# Designing an antibody Fv against a VapC toxin

The target is a VapC family toxin from a type II toxin-antitoxin system of Nitrososphaerales. The site spans helical and loop residues, mixing hydrophobic side chains with charged ones.

Target sequence: MEMTSVADTRLLLTLQFPPDDVVKRNIQTFIQKEMADGIILPSIVLSEFLKIAGSRIGVQAVTRTINVLKERGMKVRSIDEVLALEAGKLLIQHTYVPFADALIASFVSTKAAEYVLSDDPHFKILGIKIRWI

Starting design: VH: EVQLVQSGAEVKKPGESLKISCKGSGYTFTNYFIGWVRQMPGKGLEWMGFISPATSHTNYAPSFQGQVTISADKSISTAYLQWSSLKASDTAMYYCARERFSYESTYLDSWGQGTLVTVSS VL: DIQMTQSPSSLSASVGDRVTITCRASQSISSYLAWYQQKPGKAPKLLIYAASSLQSGVPSRFSGSGSGTDFTLTISSLQPEDFATYYCQQSISLPLTFGQGTKVEIK

Folding the sequences together gives this model.
């Protein structure tokens, strides 16, 4: 079984808008390393990334970035009924966790991925393994 | 080493056009946004909007939308603020600043020296 | 638009005094707040970002605290060079907005 990971929106935002050159280099190296085992790019992450980054650099620039990430090997996955129901289940006991985080987490809880690429503590609250730079 | 150098003070009459400049150096110009901030005489700071020099995408504060044009020429690391028809109420100090955006915060970490624009008949 | 309200509008203090300036947001801005110093005739200078993080090169007598709607800038021991106007700025949403400023005068 491959050690496939799933991207949080924070991964894409950190790649596009790193706070400094150290983080910029570290995030690029991190993604390159994780890409070897495959990175799932959930469709909800595309929506969040477009909203946030598009307000800053424009929709066309964000679309180009997404296409580059797909060409480099990130695999877009839809949120199907199984993932949606699992996200709802995760939130029953964790009402303050955002739906987007639960949808991303559902890839790990359904075994489609081994961990989330994020430093967001919401995933730990849901009992989901994370990796970060 | 990071510097933003603005064009010199301007004295204009109502109805005239104006384009002022902000040249960045000591950093990769296209890696950051350029924001413009107005300070009317004796008043506080007002964010006017920004440009992404890499993509030419702009965003304006609502009160400045349609009142000014923000642009950039990344080949010479320069951003611009432009009026097509100045009003006396445009009399102010105008600053450009390097705007860093991350999901953690947005802040203006390096500022130009300012360009004083005086509009009077 | 998120309104930022500073208190006080001005104050006078002696060298060595502890000075506290407050900034209140009209709605929660989490920790997305910056503080700037502007000396007469000069451009603003970033002091604090992310509510409490000190910008490089800024003296340690400056500190920031708060989250949500209420934020504080503290100067632990006022120095003569701290005569200036101080502005807070929220960065959670566009447009970016500043407080109206607090003028600090040295007695």
């Amino acid at each position: 079984m491959e050690m496939t990971s799933v991207a949080d929106t924070r991964l894409l935002l950190t790649l596009q808008f790193p706070p400094d050159d150290v983080v910029k280099r570290n995030i690029q190296t991190f993604i390159q390393k994780e890409m070897a085992d495959g990175i799932i790019l959930p469709s909800i992450v595309l929506s969040e990334f477009l909203k946030i980054a598009g307000s800053r650099i424009g929709v066309q620039a964000v679309t180009r970035t997404i296409n580059v990430l797909k060409e480099r090997g990130m695999k877009v996955r839809s949120i199907d009924e199984v993932l949606a129901l699992e996200a709802g289940k995760l939130l029953i006991q964790h009402t303050y966790v955002p739906f987007a985080d639960a949808l991303i987490a559902s890839f790990v809880s359904t075994k489609a991925a081994e961990y989330v690429l994020s430093d967001d503590p919401h995933f730990k609250i849901l009992g989901i393994k994370i990796r970060w730079i | 080493e990071v510097q933003l150098v603005q064009s010199g003070a301007e004295v204009k009459k109502p109805g005239e056009s104006l384009k002022i400049s902000c040249k960045g150096s000591g950093y990769t110009f296209t890696n950051y946004f350029i924001g413009w901030v107005r300070q009317m005489p004796g008043k506080g700071l007002e964010w006017m909007g920004f440009i992404s020099p890499a993509t030419s995408h702009t965003n304006y504060a609502p009160s400045f939308q349609g009142q000014v044009t923000i642009s950039a020429d990344k080949s010479i690391s320069t951003a611009y603020l432009q009026w097509s028809s100045l009003k006396a109420s445009d009399t102010a100090m105008y600053y450009c600043a390097r705007e860093r955006f991350s999901y953690e915060s947005t802040y203006l970490d390096s500022w130009g020296q300012g360009t004083l624009v005086t509009v009077s008949s | 638009d998120i309104q930022m309200t500073q208190s006080p509008s001005s104050l006078s203090a002696s060298v060595g005094d502890r000075v506290t300036i407050t900034c209140r947001a009209s709605q929660s801005i989490s920790s997305y707040l910056a503080w700037y110093q502007q000396k007469p005739g000069k451009a603003p200078k970033l002091l604090i970002y992310a509510a409490s993080s000190l910008q490089s090169g800024v003296p340690s007598r400056f500190s920031g605290s708060g989250s949500g709607t209420d934020f504080t800038l503290t100067i632990s021991s006022l120095q003569p060079e701290d005569f200036a106007t101080y502005y807070c700025q929220q960065s959670i949403s566009l447009p970016l907005t500043f407080g109206q400023g607090t003028k600090v005068e040295i007695k």

Numbering runs sequentially along each chain. Binder residues are marked VH or VL, and all others belong to the target. Every structure and binding effect here is computed, not measured, and may be mistaken.

## 1. VH F33L + F50K + F101Y + VL L94Q

All four original residues meet target R56, VL L94 only faintly. VH F33 also contacts F17 and I57, and VH F101 contacts F17 and I52. Would these mutations hurt binding?

Result: Yes, they are predicted to hurt. No reliable pose emerges. A lysine near R56 may be repelled, though no single mutation can be blamed.

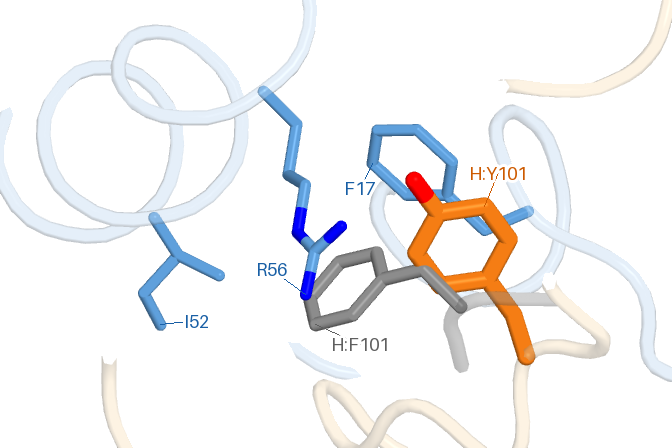
VH F101Y beside target F17, I52 and R56, with the old side chain gray, the new one orange and the target blue. Dashes in these pictures mark polar contacts in a single prediction; the description keeps to bonds found in a majority of the models.

## 2. VH N31D + F50D + R100M + F101L

VH N31 grazes K24, and VH R100 hydrogen-bonds to the P19 backbone. Both phenylalanines rest against R56. Would this variant strengthen the grip?

Result: No, the predicted grip weakens, and the binder's placement is uncertain. Losing two rings around R56 may cost more than an aspartate can repay.

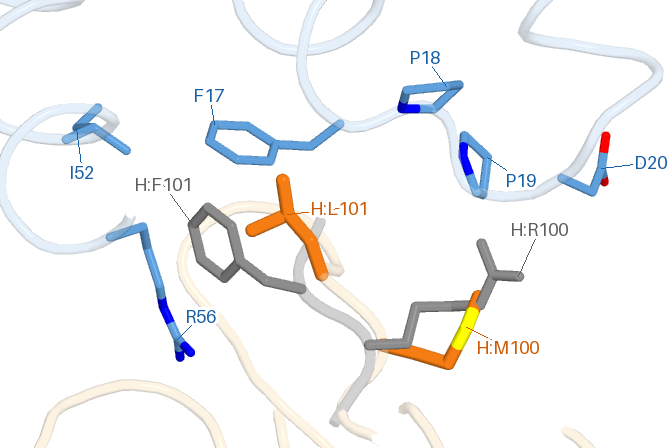
VH F101L + R100M near target F17, P19 and R56.

## 3. VH F50Y + S52N

VH F50 lies against R56, and VH S52 against I57. Which way does affinity move?

Result: Downward, by prediction, with no dependable pose. Both replacements are larger, so crowding is plausible.

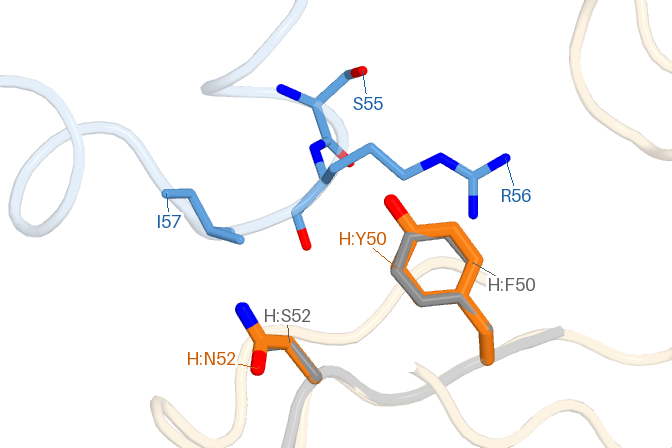
VH F50Y + S52N with target S55, R56 and I57.

## 4. VH H57M

VH H57 hydrogen-bonds to the S55 backbone and contacts target R56, I57 and G58. Does methionine outperform it?

Result: No, it is expected to underperform. The pose is unresolved, perhaps because methionine cannot donate a side-chain hydrogen bond to that backbone.

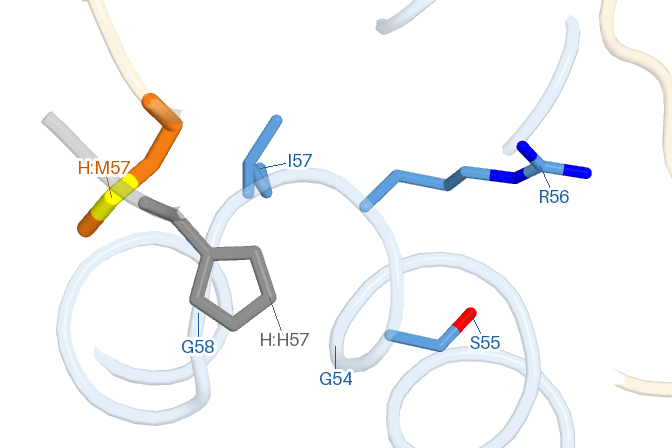
VH H57M alongside target G54 through G58.

## 5. VH S52T + T55A + F101W + S102T

VH S52 and VH T55 contact I57, the latter also bonding to its backbone. VH F101 meets F17, I52 and R56, while VH S102 brushes F17. Would these changes harm binding?

Result: Yes, binding is predicted to suffer. No convincing complex forms. The lost hydroxyl of VH T55 and the bulky tryptophan are both suspects.

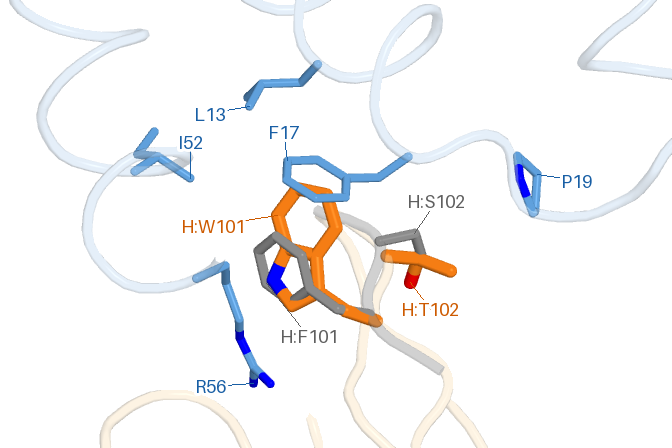
VH F101W + S102T near target F17, P19, I52 and R56.

## 6. VH F101V + T106F

VH F101 sits against F17, I52 and R56, and VH T106 hydrogen-bonds to R56. Would this pair tighten the hold?

Result: No, the modelled hold loosens, leaving the pose in doubt. Valine probably covers too little surface, and phenylalanine cannot keep threonine's hydrogen bond.

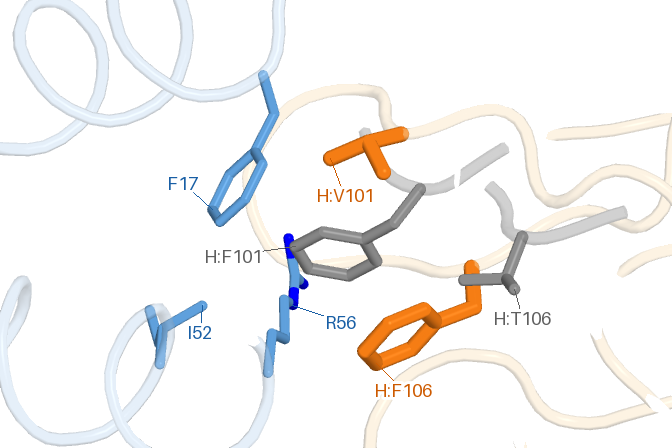
VH F101V + T106F with target F17, I52 and R56.

## 7. VH N31D + H57N + R100N + S105G

VH N31 skims K24, VH H57 bonds to the S55 backbone, and VH R100 to that of P19. VH S105 has no lasting contact. Where does affinity go?

Result: Sharply upward, by prediction, and this becomes the working design. VH N57 hydrogen-bonds to the backbones of both S55 and R56, and VH N59 gains a bond to the S55 backbone. VH D31 and VH N100 only graze K24 and P19, while VH G105 stays clear. The added backbone bonds may explain the gain, but the four mutations share the credit.

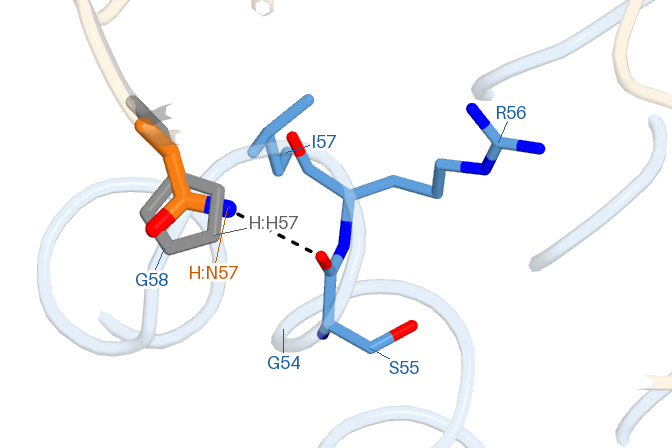
VH H57N alongside target S55, R56, I57 and G58.

## 8. VH S102V

In the new working design, VH S102 rests on P19. Does valine do better?

Result: No, it is predicted to do far worse, with no settled pose. This position may need a hydroxyl even beside a nonpolar proline.

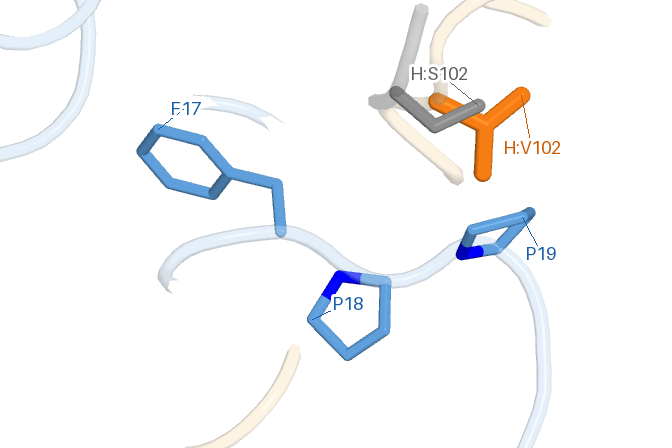
VH S102V beside target F17, P18 and P19.

## 9. VH E104R

VH E104 has only a glancing contact with P19. Would reversing its charge hurt binding?

Result: No, it should actually help, and the mutation is kept. VH R104 lies against P19 and forms a salt bridge with D20, although VH N59 loses its bond to S55. Replacing a negative charge with a positive one near D20 is the likely benefit.

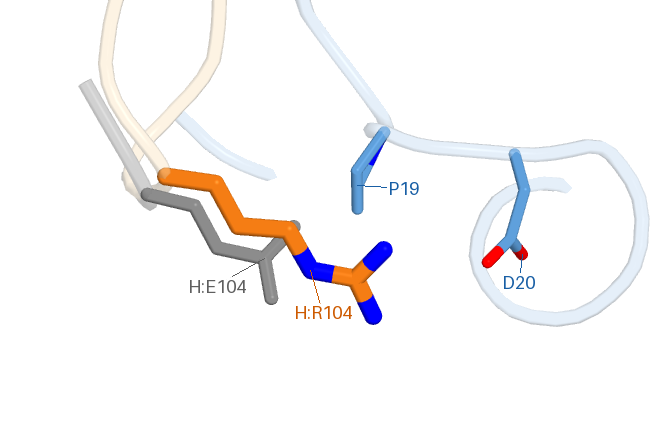
VH E104R with target P19 and D20.

## 10. VH F101I

VH F101 now contacts F17 and R56. Would isoleucine strengthen the grip?

Result: No, the computed grip is much weaker, and the pose is unreliable. Hydrophobicity alone seems insufficient: a flat ring probably suits the neighbouring phenylalanine and arginine better than a branched chain.

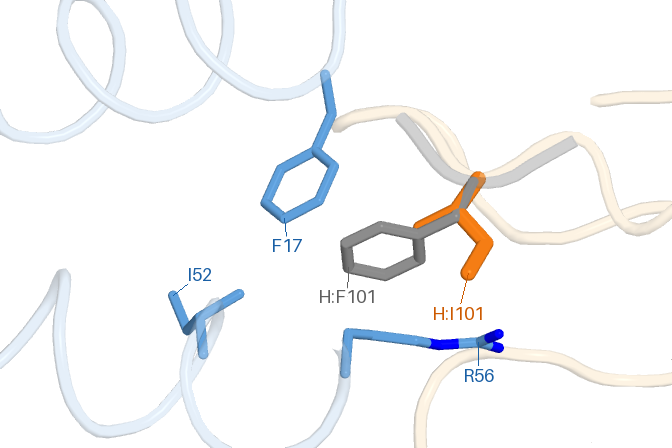
VH F101I among target F17, I52 and R56.

## 11. VH A54E + S102T

VH A54 makes no steady contact, and VH S102 lies on P19. In which direction does affinity shift?

Result: Predicted affinity rises, and both mutations join the working design. VH E54 remains out of contact, and VH T102 only brushes P19. VH Y32 now rests on P19, while VH N57 loses its S55 bond and G58 contact. These changes do not clearly explain the gain. Still, threonine is shaped like valine, so its acceptance hints that the hydroxyl matters.

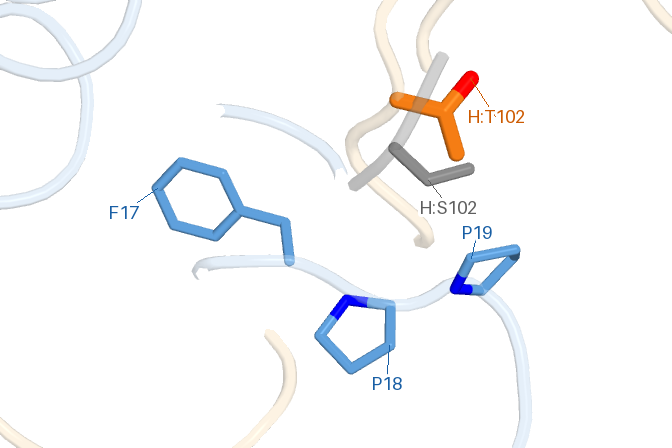
VH S102T beside target F17, P18 and P19.

## 12. VH T55Y + N100D

VH T55 contacts I57 and hydrogen-bonds to its backbone, and VH N100 now does the same with P19. Does this variant beat the working design?

Result: No, it is expected to fall far short, and cannot be placed with confidence. Tyrosine may be too large, and aspartate cannot donate a side-chain bond to a backbone carbonyl.

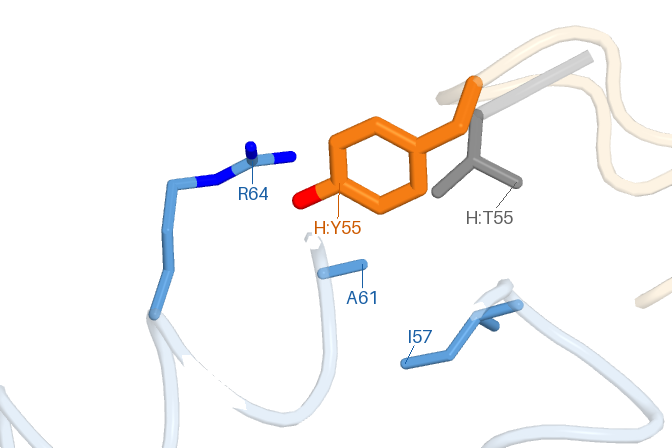
VH T55Y near target I57, A61 and R64.

## 13. VH D31N + F33L + F101I + Y103F

VH D31 now forms a salt bridge with K24. VH F33 and VH F101 both contact F17 and R56. VH Y103 meets R10 and D119, hydrogen-bonding to the latter. Would this set impair binding?

Result: Yes, severely, according to the prediction, and no trustworthy pose remains. VH F101I is already costly alone, so the other three cannot be judged.

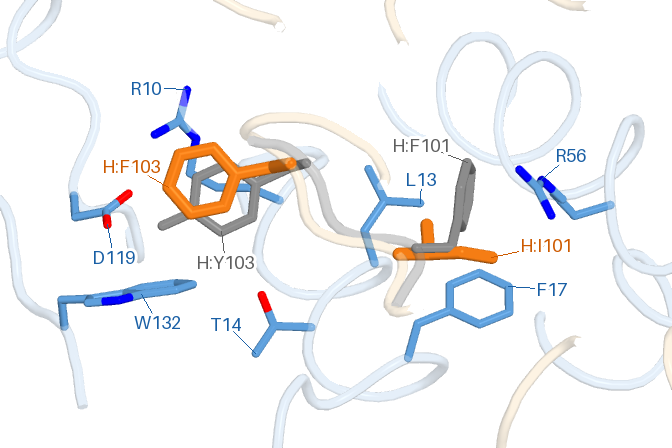
VH Y103F + F101I with target R10, F17, R56 and D119.

## 14. VH F101Y + VL L94P

VH F101 nestles against F17, I52 and R56, and VL L94 just reaches R56. Would these mutations firm up the grip?

Result: No, the predicted grip weakens greatly, with an undetermined pose. The added hydroxyl may fit poorly, or proline may distort the VL loop.

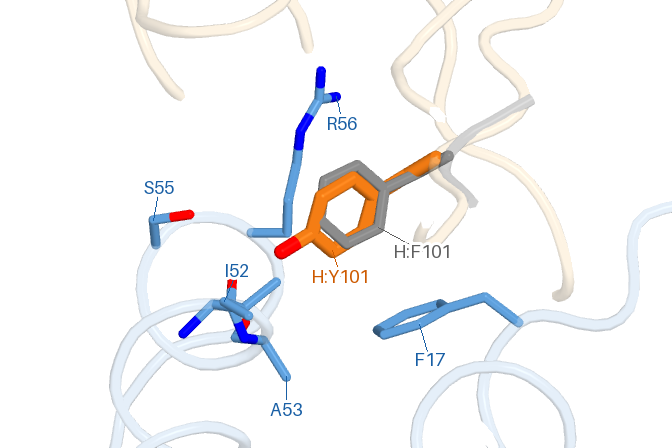
VH F101Y among target F17, I52 and R56.

## 15. VH T106F

VH T106 now contacts R56 only lightly. Which way does phenylalanine move affinity?

Result: Steeply downward, as computed, with no clear pose. So faint a contact hardly explains the drop, but a large ring might crowd the residues around R56.

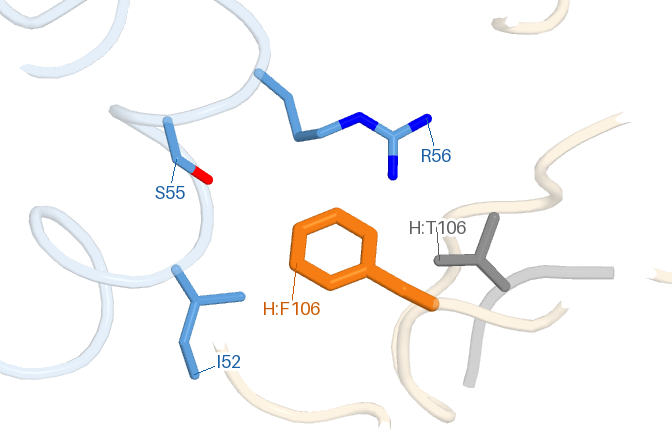
VH T106F near target I52, S55 and R56.

## The resulting design

The best design is variant 11, carrying VH N31D + A54E + H57N + R100N + S102T + E104R + S105G. It is predicted to bind far better than the start, with a confidently modelled interface.

Final design: VH: EVQLVQSGAEVKKPGESLKISCKGSGYTFTDYFIGWVRQMPGKGLEWMGFISPETSNTNYAPSFQGQVTISADKSISTAYLQWSSLKASDTAMYYCARENFTYRGTYLDSWGQGTLVTVSS VL: DIQMTQSPSSLSASVGDRVTITCRASQSISSYLAWYQQKPGKAPKLLIYAASSLQSGVPSRFSGSGSGTDFTLTISSLQPEDFATYYCQQSISLPLTFGQGTKVEIK

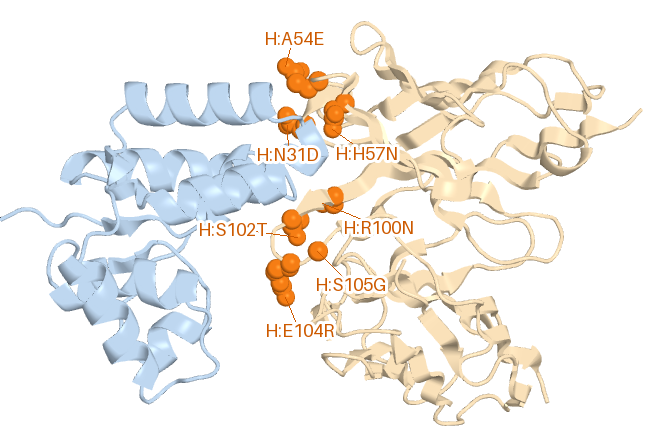
The whole final complex, with the target pale blue, the binder pale orange and side chains that differ from the start as orange spheres.

## What this target wants

The predictions favor aromatic rings around target F17, R56 and I57, supplied by VH F33, VH F50 and VH F101, with VH E99 pairing with R56's charge. Every variant replacing one of these rings fares worse, though only VH F101I is tested alone.

Exposed backbone appears to want compact polar partners: VH T55 for I57, VH N57 for R56, and VH N100 for P19, which VH Y32 also engages. Around the edge, the models favor VH D31 opposite K24, VH R104 near D20, and VH Y103 against R10 and D119.

The clearest things to avoid, each predicted to hurt on its own, are VH H57M, VH F101I, VH S102V and VH T106F. All four are hydrophobic replacements, suggesting that this site rewards shape and well-placed polar groups more than added nonpolar surface.